# Antibody Fv substitutions against a Dyella response regulator

The target was a response regulator transcription factor from Dyella, possibly a single domain of it.

Target sequence: MATATQTIRVSFLDDHALVRLGLSRFVEQQPDLVIAGSYGASAEALTGLATSPTDVLVLDYALAPGDLSGSELILALKKKYPALNIIVLTASIDEMHMSACLEAGAAGVAHKKLPLPELMNAIRTIHGGQRFIDFQLSQP

Starting Fv, numbered sequentially along each chain: VH: QVQLQQPGAELVKPGASVKVSCKASGYLFRYLYLYWVKQRPGQGLEWIGRIDLLTDEANYNQKFKGKATLTVDKSSSTAYMQLSSLTSEDSAVYYCAILINVRGSNSLYWGQGTSVTVSS VL: DIVMTQSQKFMSTSVGDRVSVTCKASQNILYFLAWYQQKPGQSPKALIYSASYRESGVPDRFTGSGSGTDFTLTISNVQSEDLAEYFCQQFYGYSITFGAGTKLELK

In silico complex, binder last:
Amino acid sequence: MATATQTIRVSFLDDHALVRLGLSRFVEQQPDLVIAGSYGASAEALTGLATSPTDVLVLDYALAPGDLSGSELILALKKKYPALNIIVLTASIDEMHMSACLEAGAAGVAHKKLPLPELMNAIRTIHGGQRFIDFQLSQP
Amino acid sequence: QVQLQQPGAELVKPGASVKVSCKASGYLFRYLYLYWVKQRPGQGLEWIGRIDLLTDEANYNQKFKGKATLTVDKSSSTAYMQLSSLTSEDSAVYYCAILINVRGSNSLYWGQGTSVTVSS
Amino acid sequence: DIVMTQSQKFMSTSVGDRVSVTCKASQNILYFLAWYQQKPGQSPKALIYSASYRESGVPDRFTGSGSGTDFTLTISNVQSEDLAEYFCQQFYGYSITFGAGTKLELK
């Protein structure tokens, strides 16, 4: 039996279509990642994740005005999809935002400007069962 | 900077229980996983379990289910491993370790270890 | 469980030599592997993370390579302080497992 390359199924939820396109292009360059879904609104993701199985969801913290977003959305997603790993991208990375996301059940929190290669590593880390934190931890 | 402090040694009798502490300090420690690892003299390292310091959820190596119980006291930033029904096979050094997983750095930072000796 | 195999328990070397410690995983673990150094009476010290990246403060003579199932720690220009035990460790999921270790000894 040959050792098979494991493939991580990645989905996006972000109300900015160009952001999703850019992320998708970069994911497609990764031999161990595949795109499972790409969603512009919370309702699309809540429905679509049922039919497009996903290991890691890359979630924009702030969606369109009036949409379900933030920690409330994370709670709803984790309630419906307990095995789903969520990494949250946010423009505001501080202890309060990080704590709210992680306590709601996110597996990771990163700044939106995290370099794309680092985001791919964050996805892999989260799929491996660990948390990813883009906030400065104590350095030795 | 992260610091892990363990007691140096525990001498215990067969059949008893022991509770090994691991006091942690450092930035954002409560969002990390803490691992417990056993090392018997002249033998390799053996994972016992991990505890999620945020949620208190513990996951165990099946070999240690029923032997080890992992807890955390968030107010004192102290993790505990209780070993029950001790036998001579439980004599070992027990390490706590945290997984530092920031921007792709995936390695364990280890405590100094606690030498548990089970002797009549 | 993912079995990590270090086939050599002991390796003899001299100061200035180049040595390679190998580690084989029982299944594909991508690059989710770390290397540790342990000296007698001390806790393990991390050397390499994600198969090939040096931890801060680790000398350039330590190099990690490999992915998938086959991994190598190379020590160029061995120094006397490098005489220690070296293990690999996988972290592909919840469970972590360690290689049995390779002890580097002076000839």

All structures and binding effects here are computed estimates that would need confirming by experiment.

## The heavy-chain loops and their light-chain neighbours

Relative to the starting baseline, heavy-chain Tyr27 to Asp with heavy-chain Gly104 to Leu gave a roughly equivalent predicted binder. Tyr27 in CDR-H1 had rested against target Ser138, whereas Asp found no lasting partner. In CDR-H3, Leu104 packed against target Glu118, which glycine had only grazed. The changes may have cancelled or both been minor, and neither was kept.

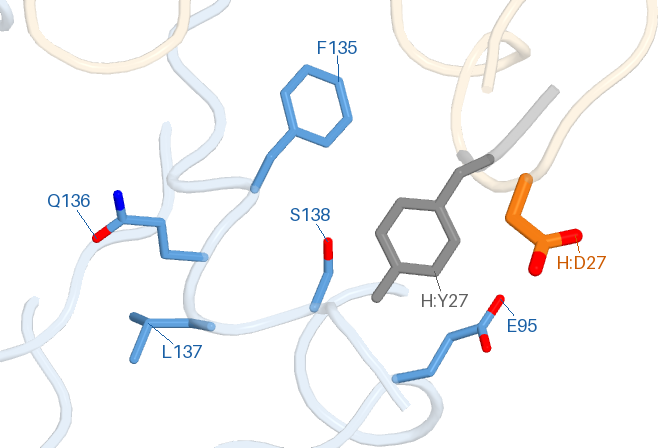
Heavy-chain Tyr27 to Asp near target Glu95, Phe135 and Ser138, with the old side chain gray, the new one orange and target residues blue. These views use one predicted model apiece and draw its polar contacts as dashes; only those that persist from model to model count as bonds in the text.

Carrying heavy-chain Leu54 to Tyr and heavy-chain Gly104 to Gln, the Fv was predicted to attach less firmly. Position 54 in CDR-H2 moved its packing from target Arg131 to Glu103, while heavy-chain Arg30 lost its salt bridge to that glutamate. The bulkier ring may have disturbed the charge pair. Gln104, like glycine, only skimmed target Glu118.

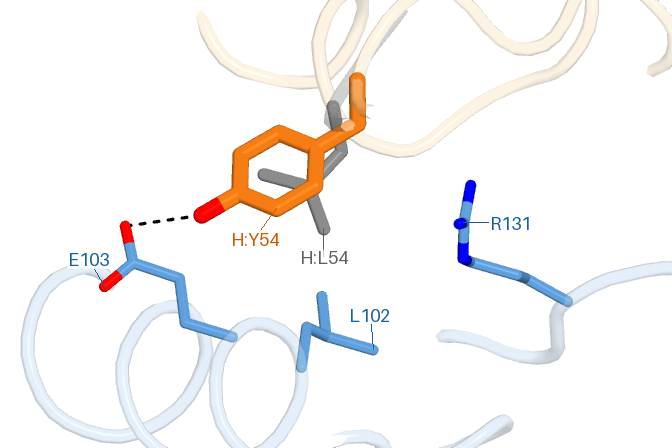
Heavy-chain Leu54 to Tyr with target Leu102, Glu103 and Arg131.

The variant with heavy-chain Asp52 to Glu and light-chain Tyr31 to Arg was expected to bind far less avidly than the baseline. Asp52 had formed a salt bridge with target Arg131, and Tyr31 in CDR-L1 had lain against target Arg124. No reliable bound structure emerged, so any explanation is tentative. Glutamate may have been too long for the bridge, or the new arginine may have been repelled by Arg124.

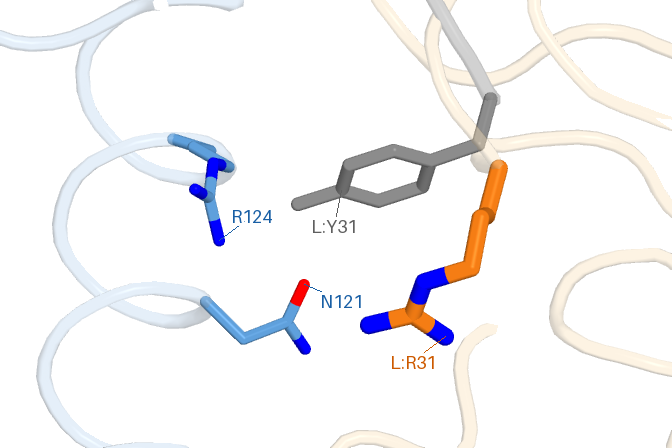
Light-chain Tyr31 to Arg with target Asn121 and Arg124.

Heavy-chain Leu32 to Asp plus light-chain Phe32 to Glu made a poorer predicted binder. Asp, like Leu, hardly reached target Ile133, and a charge is ill suited to such a nonpolar neighbour. The light-chain glutamate still lay against target Arg124 but gave up the ring's contact with Thr125. Heavy-chain Arg30 and Arg103 also lost their salt bridges to target Glu103 and Asp134, suggesting a wider disturbance.

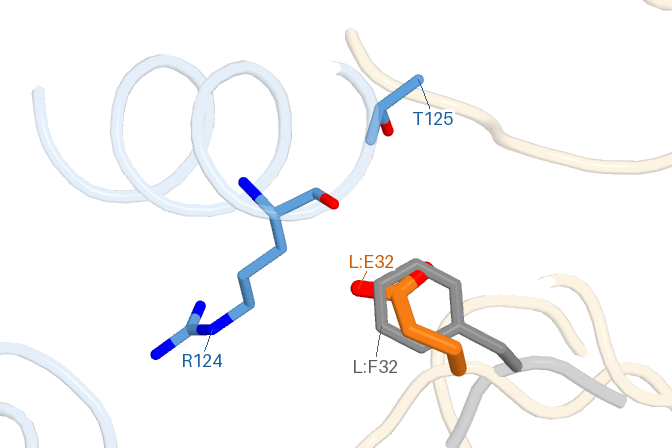
Light-chain Phe32 to Glu with target Arg124 and Thr125.

## Around the target's Gly128 to Arg131 loop

With heavy-chain Tyr33 to Phe and light-chain Gly93 to Asn, the Fv was predicted to attach more firmly, and this became the baseline. Phe33 kept tyrosine's packing on target Gln130 and Arg131, so the hydroxyl appeared dispensable. Asn93 in CDR-L3 remained at the fringe of target Gly128 and Gln130. The gains appeared nearby: light-chain Tyr94 formed a backbone-to-backbone hydrogen bond with target Gly128, and light-chain Tyr31 packed against target Asn121. The loops may have seated better, though neither substitution could be credited alone.

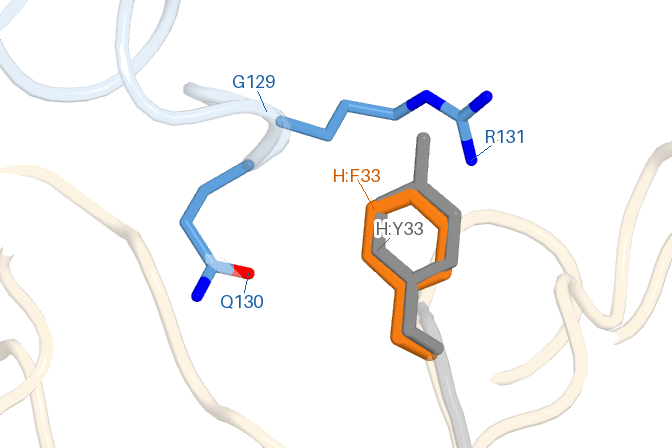
Heavy-chain Tyr33 to Phe with target Gly129, Gln130 and Arg131.

The variant combining heavy-chain Tyr31 to Ile with light-chain Tyr31 to Asn was expected to bind about as well as the new baseline. Ile gave up contacts with target Met98 and Ser99, but stayed on Leu102, reached Ile133 and preserved the backbone hydrogen bond to Arg131. The shorter light-chain Asn lost tyrosine's hydrogen bonds to target Asn121 and Arg124. The contacts did not explain why these losses cost so little, and the baseline stayed.

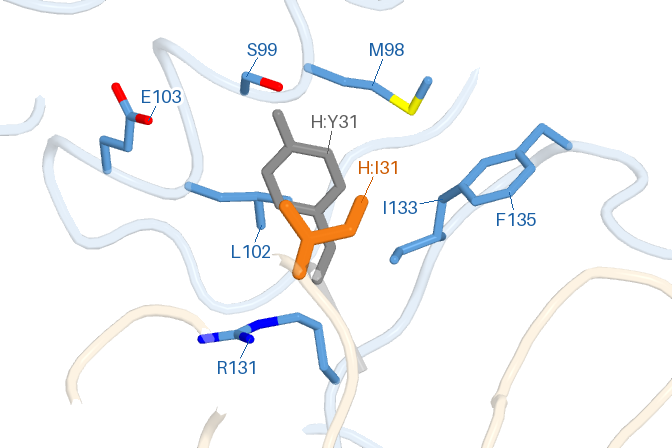
Heavy-chain Tyr31 to Ile with target Met98, Ser99, Leu102, Arg131 and Ile133.

Returning heavy-chain Phe33 to Tyr while changing light-chain Tyr92 to Asp made a much poorer predicted binder. Tyr33 kept the ring's packing and added a hydrogen bond to the backbone of target Arg131. Position 92 in CDR-L3 lost its faint contact with target Gly128, and heavy-chain Arg50 lost its bond to the target Gly129 backbone. Since the starting design had accommodated Tyr33, the aspartate was the likelier culprit, perhaps by unsettling its loop.

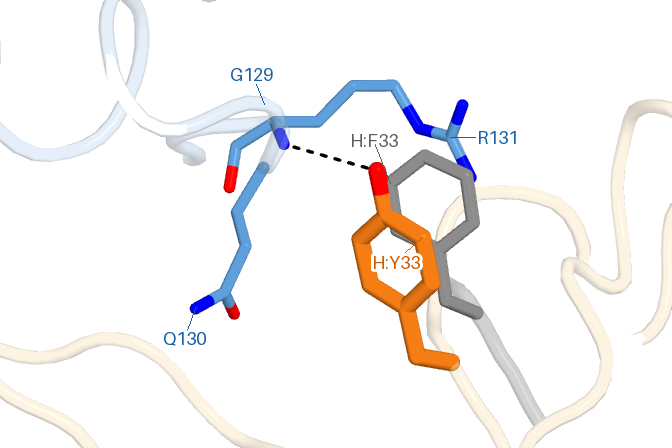
Heavy-chain Phe33 to Tyr with target Gly129, Gln130 and Arg131.

Carrying heavy-chain Asn101 to His and light-chain Asn93 back to Gly, the Fv was modelled to attach less firmly. Asn101 in CDR-H3 had hydrogen-bonded to the backbone of target Arg131, while histidine instead leaned on Phe132. Gly93 gained a backbone hydrogen bond to target Gln130, but this did not rescue the pair. Either substitution could have caused the decline.

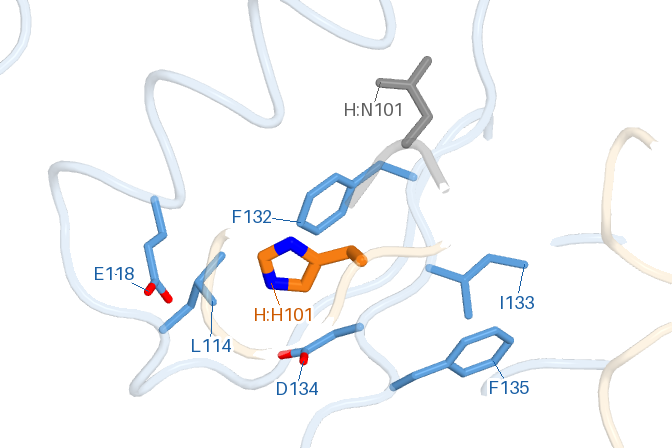
Heavy-chain Asn101 to His with target Phe132, Ile133, Asp134 and Phe135, the old binder overlaid on the new pose.

The variant with heavy-chain Tyr35 to Leu and light-chain Leu30 to Asn was expected to bind less avidly than the baseline. Tyr35 had just reached target Gln130, and the shorter leucine made no consistent contact. Asn30 in CDR-L1 gained a hydrogen bond to target Asp32. That peripheral bond may have been worth less than a ring supporting the pocket around Gln130.

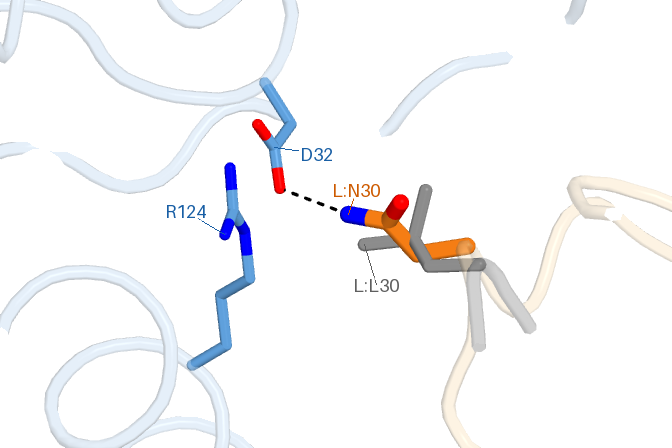
Light-chain Leu30 to Asn with target Asp32 and Arg124.

## The target's helices and the strand around Ile133

Heavy-chain Asn101 to His, now paired with light-chain Phe32 to Gln, gave an equivalent predicted binder and was not kept. Histidine exchanged asparagine's bond to the target Arg131 backbone for packing on Thr125, Gln130 and Phe132, with a backbone-to-backbone bond to Ile133. Gln32 stayed against target Arg124 and hydrogen-bonded to its backbone, while light-chain Tyr31 let go of target Asn121. Gains and losses seemed to balance.

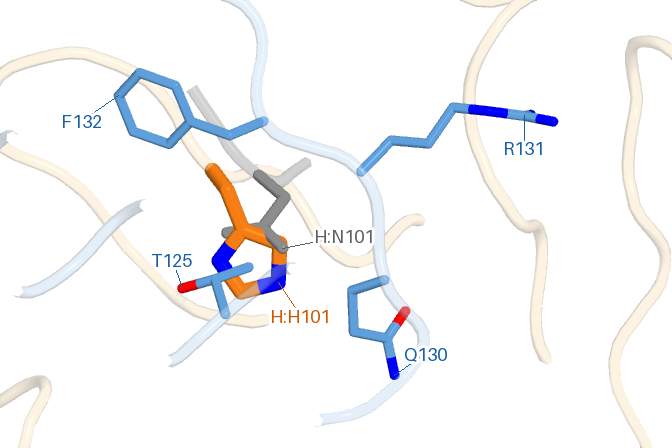
Heavy-chain Asn101 to His with target Thr125, Gln130, Arg131 and Phe132.

With heavy-chain Tyr31 to Phe and heavy-chain Ala58 to Thr, the Fv was predicted to attach about as firmly, leaving the baseline unchanged. Phe31 lost the hydrogen bond to target Ser99 but kept the packing on Met98, Ser99 and Leu102 and the backbone bond to Arg131, and also touched Ile133. As with isoleucine, hydrophobic bulk seemed sufficient here. Position 58 in CDR-H2 had no stable target contact either way.

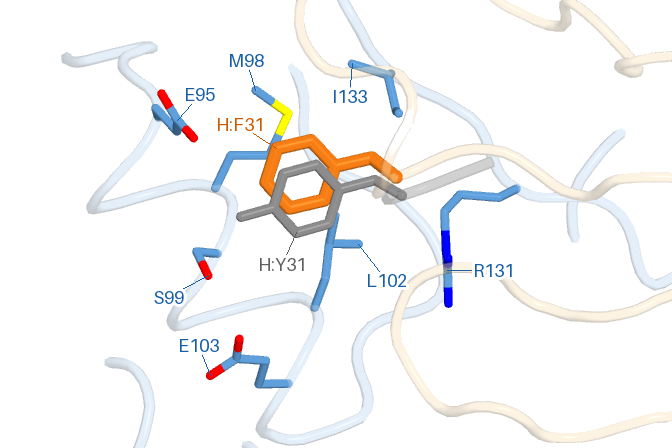
Heavy-chain Tyr31 to Phe with target Met98, Ser99, Leu102, Arg131 and Ile133.

The variant with heavy-chain Leu28 to Lys and heavy-chain Val102 to Thr was expected to bind more avidly, and became the baseline. Lys28 in CDR-H1 retained leucine's packing on target Glu95, Met98 and Phe135. Its charge may have suited Glu95, although no salt bridge appeared. Val102 in CDR-H3 had simply rested on target Phe135, whereas threonine, similar in shape but bearing a hydroxyl, hydrogen-bonded to the backbone of Ile133 and Phe135. Neighbouring heavy-chain Asn101 gained bonds to target Thr125 and Gln130, suggesting a better-seated loop.

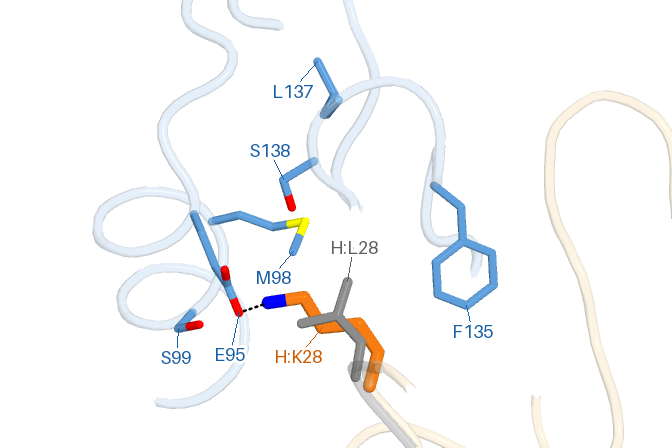
Heavy-chain Leu28 to Lys with target Glu95, Met98 and Phe135.

Against this baseline, heavy-chain Thr102 to Arg with light-chain Phe32 to Leu made a far poorer predicted binder. Arginine lost threonine's bonds to the target backbone and merely brushed Gln136. Leu32 held on to target Arg124 but not Thr125, and heavy-chain Asn101 lost its bonds to target Thr125 and Gln130. A long side chain at 102 probably could not tuck in beside the strand.

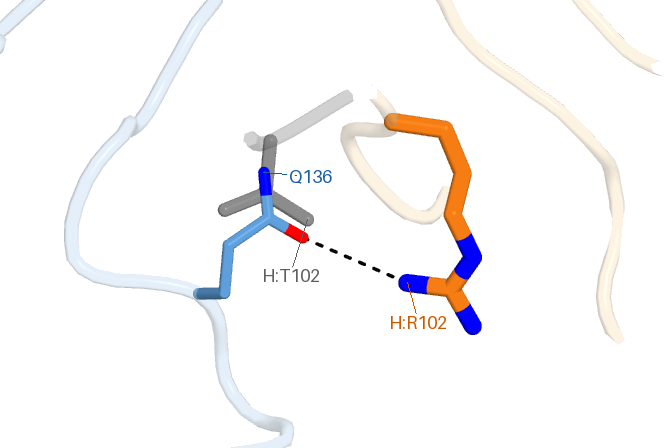
Heavy-chain Thr102 to Arg with target Gln136, the old binder overlaid on the new pose.

Carrying heavy-chain Tyr27 to Ser and heavy-chain Asn101 to His, the Fv was predicted to attach less firmly. In this baseline Tyr27 lay against target Glu95, Gln139 and Pro140, while serine only grazed Leu137. His101 kept the backbone bond to target Ile133 but lost asparagine's hydrogen bonds to Thr125, Gln130 and Arg131. Because Asp27 and His101 had each appeared in neutral variants earlier, the cost may have depended on context.

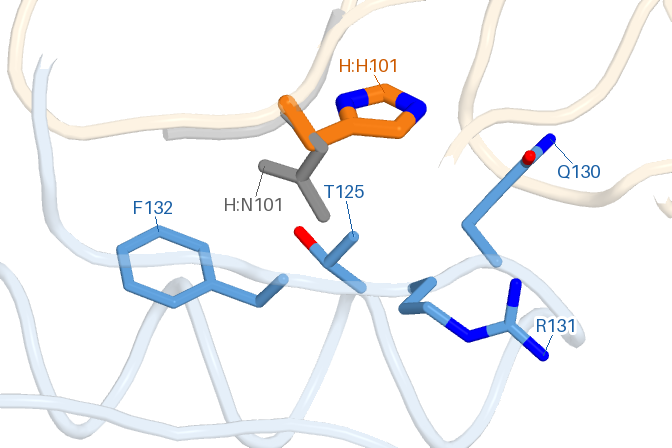
Heavy-chain Asn101 to His with target Thr125, Gln130, Arg131 and Phe132.

The variant with heavy-chain Asn101 to Glu and heavy-chain Thr102 to Phe was expected to bind much less avidly than the baseline. Glu101 packed along target Arg131, Phe132 and Ile133 and bonded to the Ile133 backbone, but lost the bonds to Thr125 and Gln130 and formed no salt bridge. Phe102 rested on target Phe135 without threonine's hydrogen bonds. An unpaired charge and extra bulk may both have hindered CDR-H3.

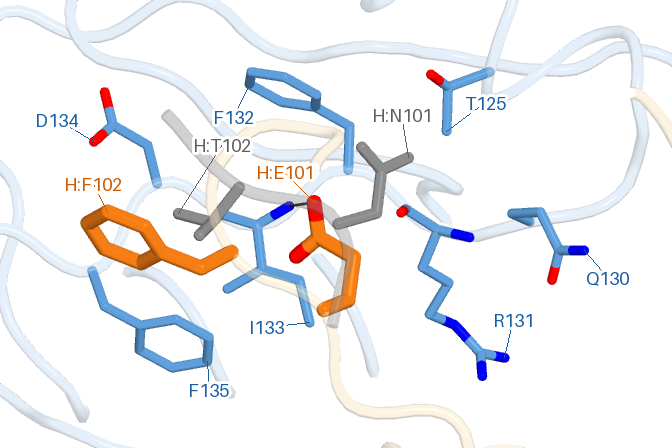
Heavy-chain Asn101 to Glu and Thr102 to Phe with target Thr125 and Gln130 through Phe135.

Heavy-chain Leu32 to Trp together with heavy-chain Asn101 to Ala made a better predicted binder, which became the baseline. The large indole packed on target Ile133, which leucine had scarcely reached. Alanine gave up asparagine's side-chain hydrogen bonds but kept the contact with target Phe132 and the backbone-to-backbone bond with Ile133. Heavy-chain Tyr35 gained a bond to target Gln130, while heavy-chain Arg30 lost its salt bridge to target Glu103. Better nonpolar packing may have outweighed the polar losses, though the substitutions were not tested separately.

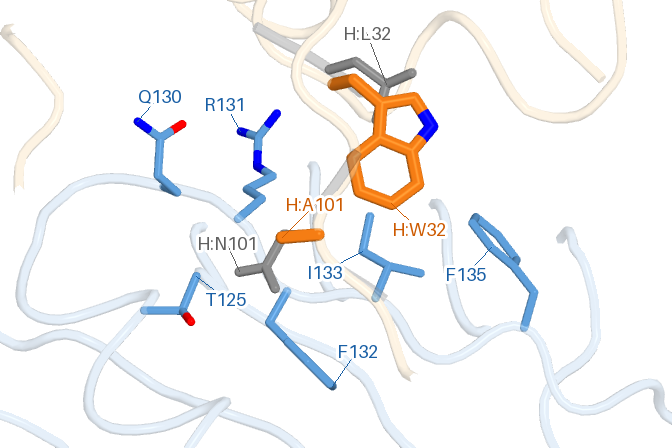
Heavy-chain Asn101 to Ala and Leu32 to Trp with target Thr125, Gln130, Phe132 and Ile133.

With heavy-chain Ala101 to Ile and light-chain Tyr92 to Asp, the Fv was modelled to attach far less firmly. Isoleucine kept the backbone bond to target Ile133 but shifted its packing from Phe132 to Thr125 and Gln130, and heavy-chain Leu99 lost contact with that glutamine. Asp92 stayed marginal to target Gly128, while light-chain Tyr31 came away from target Arg124. Crowding at 101 was plausible, but Asp92 had already accompanied a large drop.

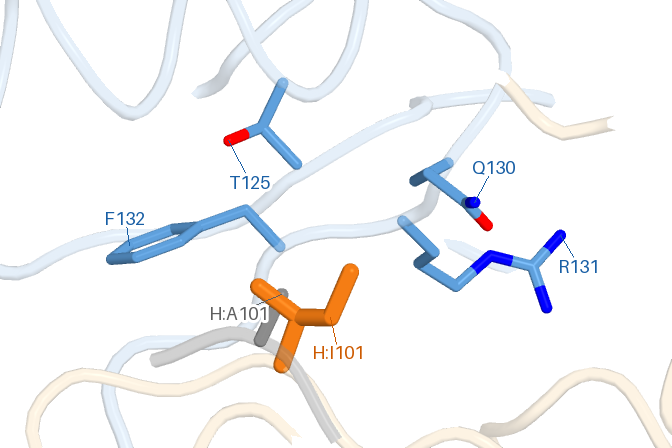
Heavy-chain Ala101 to Ile with target Thr125, Gln130, Arg131 and Phe132.

## The assembled interface

The best design carried heavy-chain Lys28, Trp32, Phe33, Ala101 and Thr102, plus light-chain Asn93. It was predicted to bind far better than the start, with a confidently modelled interface.

Its sequence: VH: QVQLQQPGAELVKPGASVKVSCKASGYKFRYWFLYWVKQRPGQGLEWIGRIDLLTDEANYNQKFKGKATLTVDKSSSTAYMQLSSLTSEDSAVYYCAILIATRGSNSLYWGQGTSVTVSS VL: DIVMTQSQKFMSTSVGDRVSVTCKASQNILYFLAWYQQKPGQSPKALIYSASYRESGVPDRFTGSGSGTDFTLTISNVQSEDLAEYFCQQFYNYSITFGAGTKLELK

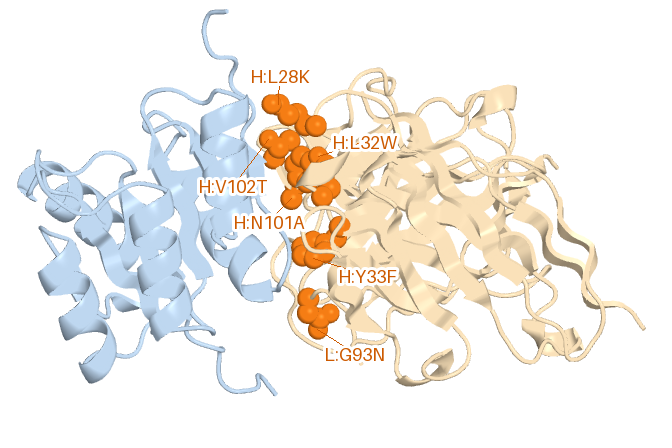
The whole final complex, with the target pale blue, the binder pale orange and side chains that differ from the start as orange spheres.

The predictions favored a binder that follows the target's Gly128 to Phe135 segment and bonds to its backbone. In the heavy-chain CDR-H3, this meant a small residue at 101, a compact hydroxyl-bearing one at 102, and Arg103 paired with target Asp134. Around target Gly129 to Arg131, the favored design used heavy-chain Phe33 and Leu99 for packing, Tyr35 and Arg50 for hydrogen bonds, and Asp52 for a salt bridge.

The target's nonpolar patch of Met98, Leu102, Ile133 and Phe135 suited a hydrophobic heavy-chain residue at 31, tryptophan at 32 and a long side chain at 28. Light-chain Tyr31 and Phe32 covered the target helix bearing Arg124, though polar replacements were sometimes tolerated, and light-chain Tyr94 bonded to the target Gly128 backbone.

With the caveat that substitutions always came in pairs, the predictions argued against bulk at heavy-chain 102, Glu or Ile at heavy-chain 101, Asp at heavy-chain 32 or light-chain 92, and combining heavy-chain Glu52 with light-chain Arg31.